Interviewer: A phenylalanine sits in a loop near the start of our target, a PepSY domain-containing protein from Mesorhizobium sp. YM1C-6-2, and a nanobody binder is modelled against it.

The target sequence is: MTANPAPAQNFCAARAEMVKSLADKFKENPTAVGQIDGSAVIEVFVSEKGSWTILATDTNGQSCVVSAGEGFEFNVAALGEGA

The starting nanobody is: QVQLQESGGGLVQAGGSLRLSCAASGSTSSNEATGWYRQAPGKQRELLASILHIGLTKYADSVKDRFTISRDNAKNTVYLQINSLKPEDTAVYYCNSQLLSIGGDGPSYWGQGTQVTVSS

How should I read your answers about that residue, Phe11, and its surroundings?

Designer: Structures and binding effects alike are computed, not measured, and may be mistaken. Numbering is sequential along each chain, with no antibody scheme. Every replacement is in the binder, and the parent sequence, the best so far, changes only when I say so.

Interviewer: Leu52 in CDR2 rests against target Phe11 and Val65. Suppose p.Leu52Pro were introduced. What would happen to binding?

Designer: It would probably weaken, and no reliable pose emerges. Proline likely shortens the hydrophobic reach and constrains the backbone.

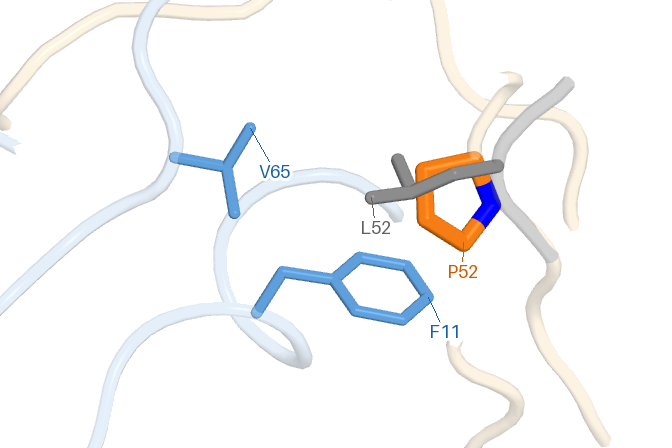
Here p.Leu52Pro is overlaid on the parent's pose near Phe11 and Val65, with the old side chain gray, the new orange and target residues blue. These views use one predicted model apiece and draw its polar contacts as dashes; the description keeps to bonds found in a majority of the models.

Interviewer: Ser50 in CDR2 touches target Pro7, Asn10 and Phe11, hydrogen-bonding to Asn10. Can I order p.Ser50Tyr without losing binding?

Designer: No, predicted binding drops sharply, and the complex becomes uncertain. A ring probably cannot fit where serine tucks against the loop.

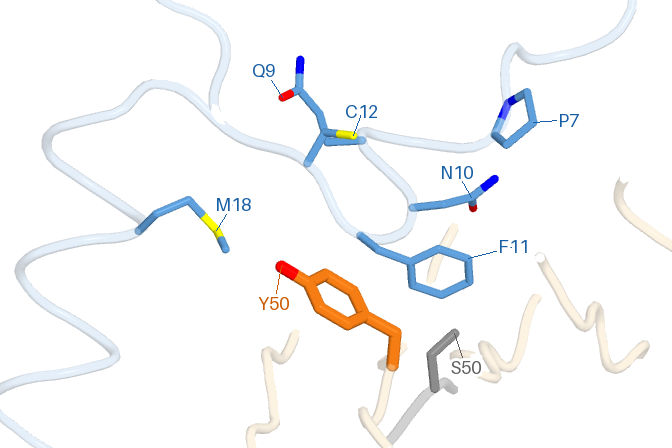
The view shows p.Ser50Tyr with target Pro7, Asn10 and Phe11.

Interviewer: Beside Leu52, Ile54 contacts target Ala68, while Ser101 in CDR3 grazes Val65 and Val66. After p.Leu52Lys/p.Ile54Lys/p.Ser101Tyr, how well does it bind?

Designer: Probably far less well, with no dependable pose. Charges may suit this nonpolar surface poorly, though no replacement is isolated.

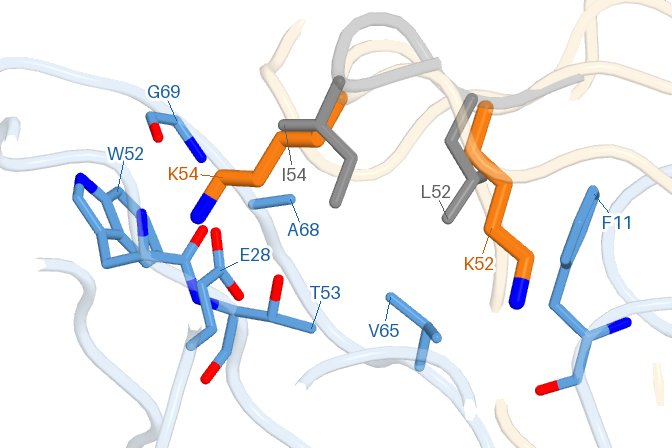
The replacements p.Leu52Lys/p.Ile54Lys are overlaid on the parent's pose near target Phe11, Val65 and Ala68.

Interviewer: Leu100 in CDR3 lies against target Val66 and Ser67. What would p.Leu100Ser do?

Designer: Binding would likely weaken, and the placement is unclear. Serine presumably leaves that strand without its hydrophobic cover.

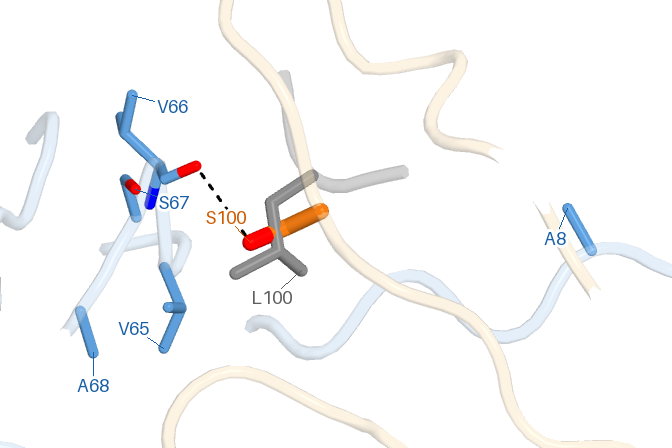
Target Val65, Val66 and Ser67 appear with p.Leu100Ser.

Interviewer: Gln98 in CDR3 touches target Pro7 and Ala8, hydrogen-bonding to the Ala8 backbone. Can I order p.Gln98Lys?

Designer: Yes, predicted binding holds steady. The pose shifts, and lysine lies along Ala8, Gln9 and Asn10. Binder Tyr37 and Lys58 gain hydrogen bonds to the target backbone, perhaps offsetting lost contacts.

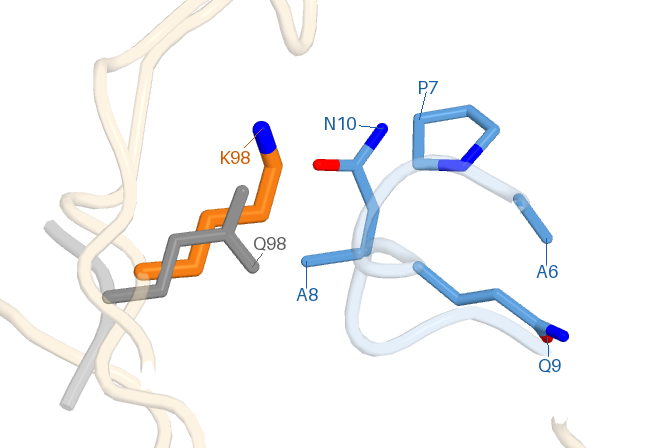
The view shows p.Gln98Lys along target Ala6 through Asn10.

Interviewer: Gly35 skims target Pro7, Leu52 meets Phe11 and Val65, and Gly104 skims Gln9. How does p.Gly35Asn/p.Leu52Phe/p.Gly104Ala fare?

Designer: Probably much worse, without a trustworthy pose. All three add bulk, so crowding is plausible, but I cannot say where.

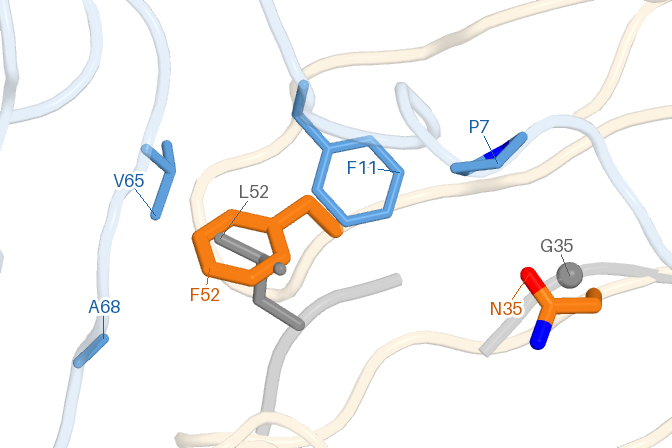
The replacements p.Gly35Asn/p.Leu52Phe appear with target Pro7, Phe11 and Val65.

Interviewer: Asn31 in CDR1 hydrogen-bonds to target Ser67 and the Ala68 backbone. Thr57 brushes Phe11, and Gly104 brushes Gln9. Suppose we introduce p.Asn31Tyr/p.Thr57Ile/p.Gly104Thr?

Designer: Binding would probably weaken, and the pose is unresolved. Losing the asparagine's hydrogen bonds could contribute, as could either accompanying replacement.

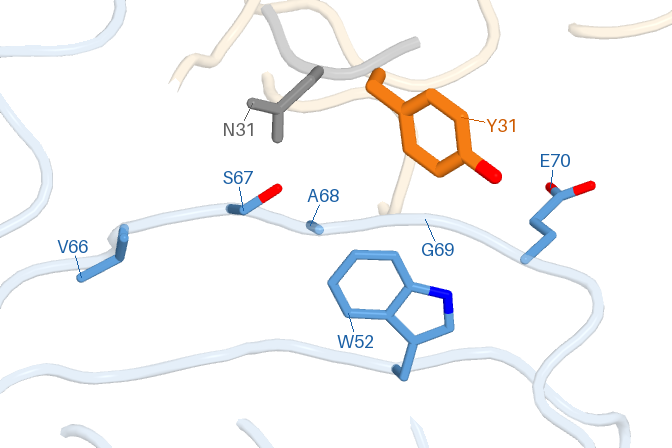
Target Ser67, Ala68 and Gly69 are drawn with p.Asn31Tyr.

Interviewer: Ile102 in CDR3 contacts target Val66. Is p.Ile102Phe safe to order?

Designer: Yes, binding is expected to hold. The ring meets Ala56 instead, apparently exchanging one hydrophobic contact for another.

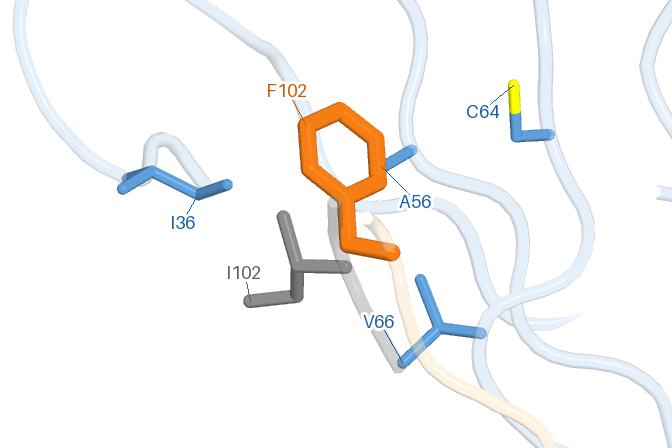
The view shows p.Ile102Phe with target Ile36, Ala56 and Val66.

Interviewer: Ser30 in CDR1 just reaches target Ala68. How well does the p.Ser30Tyr mutant bind?

Designer: Probably about as well as before. Tyrosine rests on Gly69, a contact perhaps too peripheral to matter.

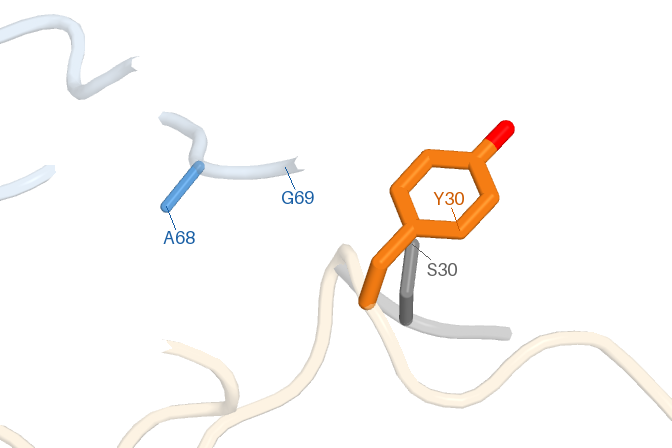
Target Ala68 and Gly69 appear with p.Ser30Tyr.

Interviewer: Ala33 in CDR1 nestles against target Pro7, Ala8 and Phe11. Ile51 grazes Phe11, and Leu100 covers Val66 and Ser67. What would p.Ala33Tyr/p.Ile51Trp/p.Leu100Arg do?

Designer: Binding would likely fall steeply, and no pose is convincing. Tyrosine may crowd the loop, or arginine may suit the strand poorly. This mutant cannot separate the causes.

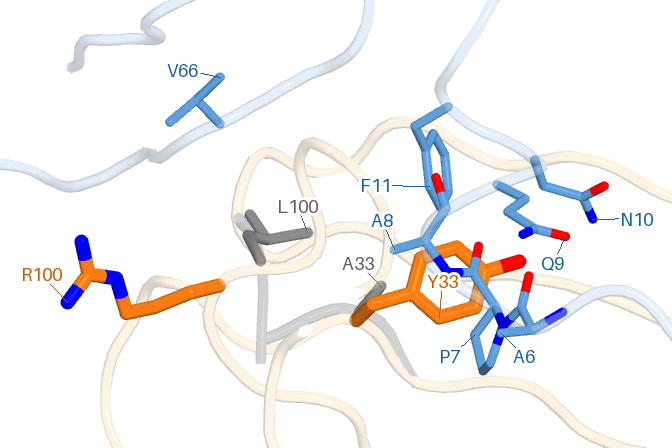
The replacements p.Ala33Tyr/p.Leu100Arg are overlaid on the parent's pose near target Pro7, Phe11 and Val66.

Interviewer: Thr34 in CDR1 has only glancing contact with target Pro7. Can I order p.Thr34Met?

Designer: Yes, predicted binding stays level. Methionine skims Gln9, which gains a hydrogen bond from the binder's Ala33 backbone, while binder Lys58 leaves Asn10. Those shifts may cancel.

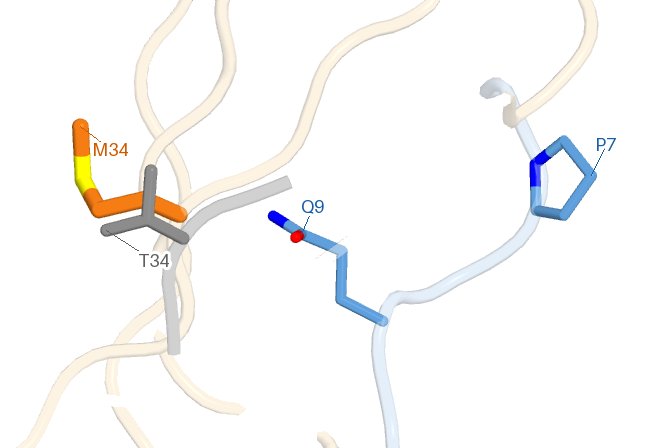
The view shows p.Thr34Met with target Pro7 and Gln9.

Interviewer: In CDR2, Ile54 touches target Ala68, and Leu56 touches Phe11 and Phe26. Gly103 in CDR3 has no consistent partner. After p.Ile54Thr/p.Leu56Trp/p.Gly103Phe, how is binding?

Designer: Probably better, and this becomes the parent sequence. Trp56 spans Phe11, Val65 and the helix residues Met18, Ser21, Leu22, Lys25 and Phe26. Thr54 keeps Ala68, Phe103 brushes Asp58 and Cys64, and binder Leu100 gains Val65. The broad indole filling a largely hydrophobic groove is a tempting explanation, but the three replacements share the credit.

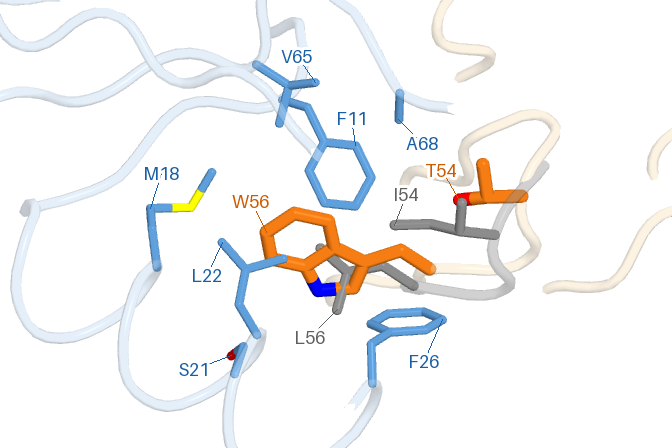
The replacements p.Ile54Thr/p.Leu56Trp appear with target Phe11, Met18, Leu22, Phe26 and Ala68.

Interviewer: Ser101 now grazes target Cys64, Val65 and Val66. Suppose we add p.Ser101Thr?

Designer: Binding would probably weaken. Threonine still grazes the valines. Binder Gln98 loses Ala8, while the Ala33 and Gly35 backbones gain hydrogen bonds to Gln9. These contacts don't clearly explain the decline.

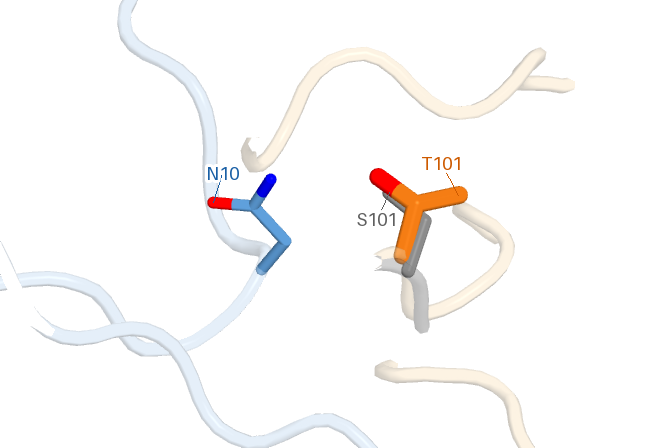
Target Asn10 is drawn with p.Ser101Thr.

Interviewer: Leu52 is the residue that started against target Phe11 and Val65. Can I order p.Leu52Asn in this parent sequence?

Designer: No, a large loss is predicted, with no settled pose. Asparagine is close to leucine in size but polar. Together with the proline result, that suggests this spot needs a well-fitting hydrophobic side chain.

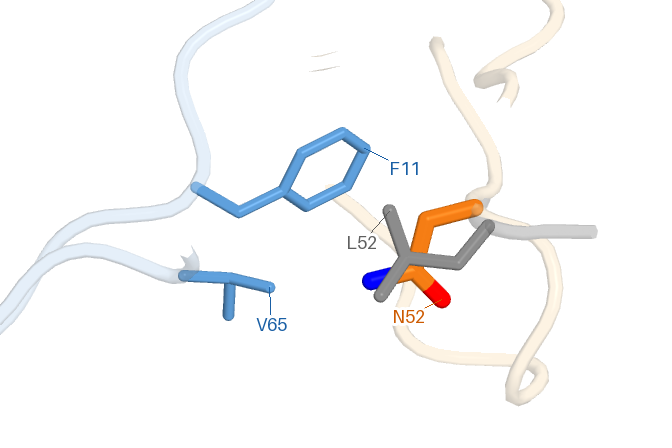
The view shows p.Leu52Asn with target Phe11 and Val65.

Interviewer: Lys58 in CDR2 touches target Phe11 and forms a salt bridge with Glu17. After p.Lys58Met, how well does it bind?

Designer: Probably better, so it is carried forward. Methionine lies against Phe11, Glu17 and Met18. Binder Ala33 and Leu47 gain contacts with Asn10, and Trp56 hydrogen-bonds to Ser21. Nonpolar packing seems to outweigh the salt bridge, which may be weakened by exposure to water.

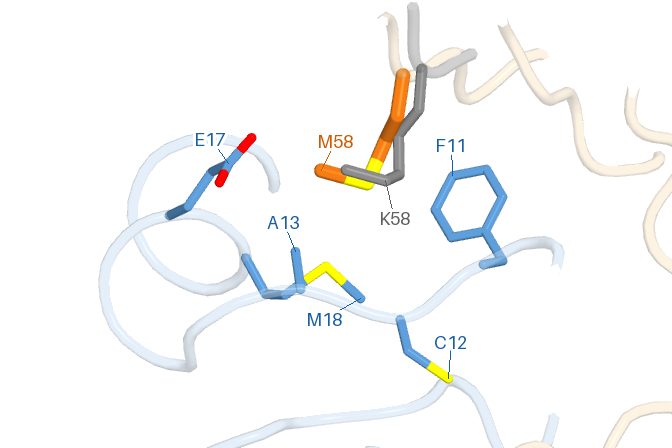
Target Phe11, Glu17 and Met18 appear with p.Lys58Met.

Interviewer: Ser50 now hydrogen-bonds to the target's Asn10 backbone and touches Phe11. Thr54 skims Phe26 and Ala68, and Phe103 skims Gln9, Ser39, Ala40 and Cys64. What would p.Ser50Gly/p.Thr54Val/p.Phe103Leu do?

Designer: Binding would likely weaken greatly. Val54 meets Ala68 and Gly69, but Gly50 only grazes Phe11, and Leu103 has no lasting contact. Serine's hydrogen bond disappears, along with those from binder Ala33, His53 and Trp56. That thinner network may be responsible, though no single replacement can be blamed.

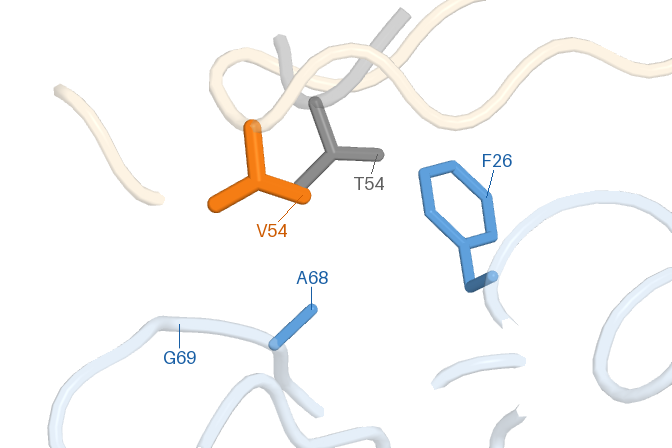
The view shows p.Thr54Val with target Phe26, Ala68 and Gly69.

Interviewer: Ile102 now sits against target Ile36 and Ala56. Can I order p.Ile102Leu?

Designer: Yes, predicted binding is about the same. Leucine keeps both and adds Ile42 and Val66. As with phenylalanine, this patch seems indifferent to the exact hydrophobic shape.

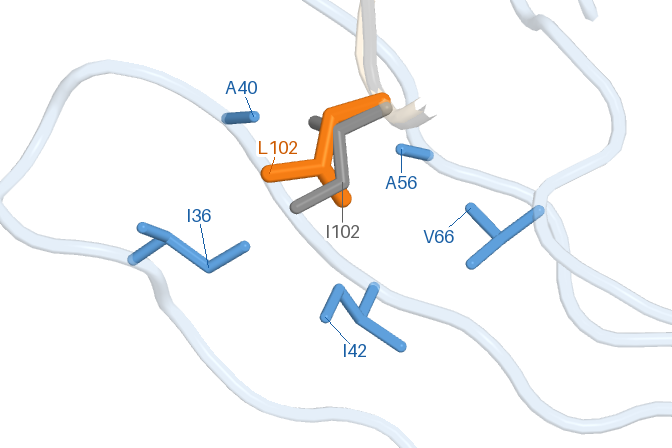
Target Ile36, Ile42, Ala56 and Val66 appear with p.Ile102Leu.

Interviewer: Ile51 in CDR2 only brushes target Phe11. How well does the p.Ile51Tyr mutant bind?

Designer: Probably better, and it becomes the parent sequence. Tyrosine also only brushes Phe11, and binder Leu52 loses Val65, so the contacts don't account for the gain.

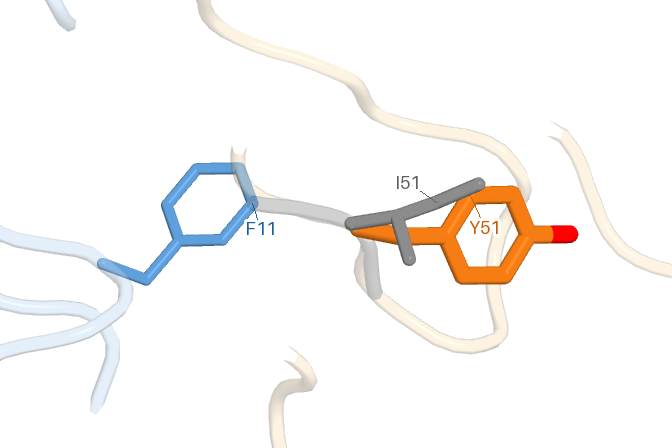
The view shows p.Ile51Tyr with target Phe11.

Interviewer: Gly35 grazes target Asn10, Tyr51 grazes Phe11, and Ser108 in CDR3 grazes Ala8. Suppose we introduce p.Gly35Phe/p.Tyr51Glu/p.Ser108Trp?

Designer: Binding would probably weaken substantially. Phe35 presses on Asn10 and Trp108 on Ala8, while Glu51 stays marginal. The pose shifts, and binder Asn31 gains hydrogen bonds to Ser67 and Ala68, but Ala33 and Tyr37 lose theirs to Asn10 and Gln9. The rings may displace the target loop, although the new charge could also matter.

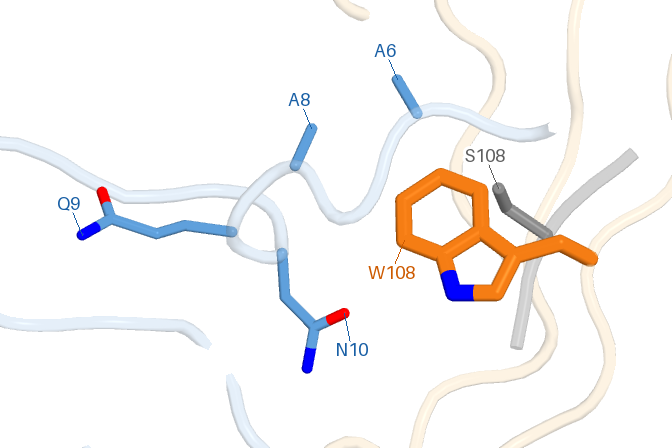
Target Ala8, Gln9 and Asn10 appear with p.Ser108Trp.

Interviewer: Which design comes out best overall?

Designer: The one carrying p.Ile51Tyr/p.Ile54Thr/p.Leu56Trp/p.Lys58Met/p.Gly103Phe. It is predicted to bind far better than the start, with a confidently modelled interface.

Its sequence is: QVQLQESGGGLVQAGGSLRLSCAASGSTSSNEATGWYRQAPGKQRELLASYLHTGWTMYADSVKDRFTISRDNAKNTVYLQINSLKPEDTAVYYCNSQLLSIFGDGPSYWGQGTQVTVSS

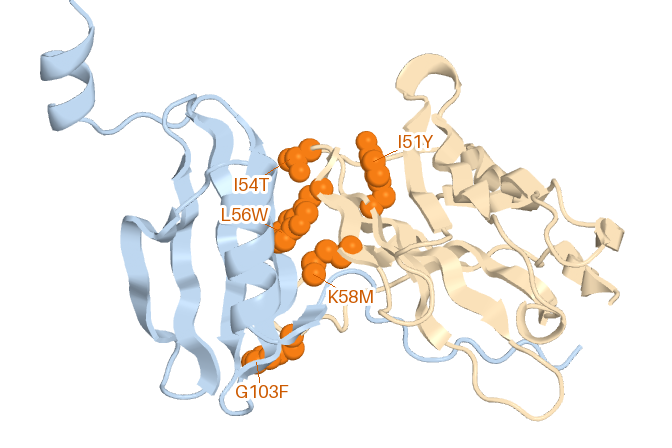
The final complex shows the target in pale blue, the binder in pale orange and the changed side chains as orange spheres.

Interviewer: What does this target want from a binder?

Designer: The predictions favor a hydrophobic collar around target Phe11: leucine at binder position 52, with Trp56 and Met58 extending onto the helix. They also favor nonpolar cover on the strands, from Leu100 over Val65 and Val66, and from isoleucine, leucine or phenylalanine at 102. Tyr51 is preferred to isoleucine for unclear reasons.

The target loop from Ala8 to Asn10 is held by hydrogen bonds from binder Tyr37, Ser50, Asn96 and Gln98 and the backbones of Ala33 and Phe103, while His53 bonds to the target's Ala68 backbone. Position 50 appears to need a small polar side chain.

The predictions argue against proline or asparagine at 52, tyrosine at 50, serine at 100 and threonine at 101. Bulk at 33 or 35 and charge on the hydrophobic patches also look risky, though that evidence comes only from combined replacements.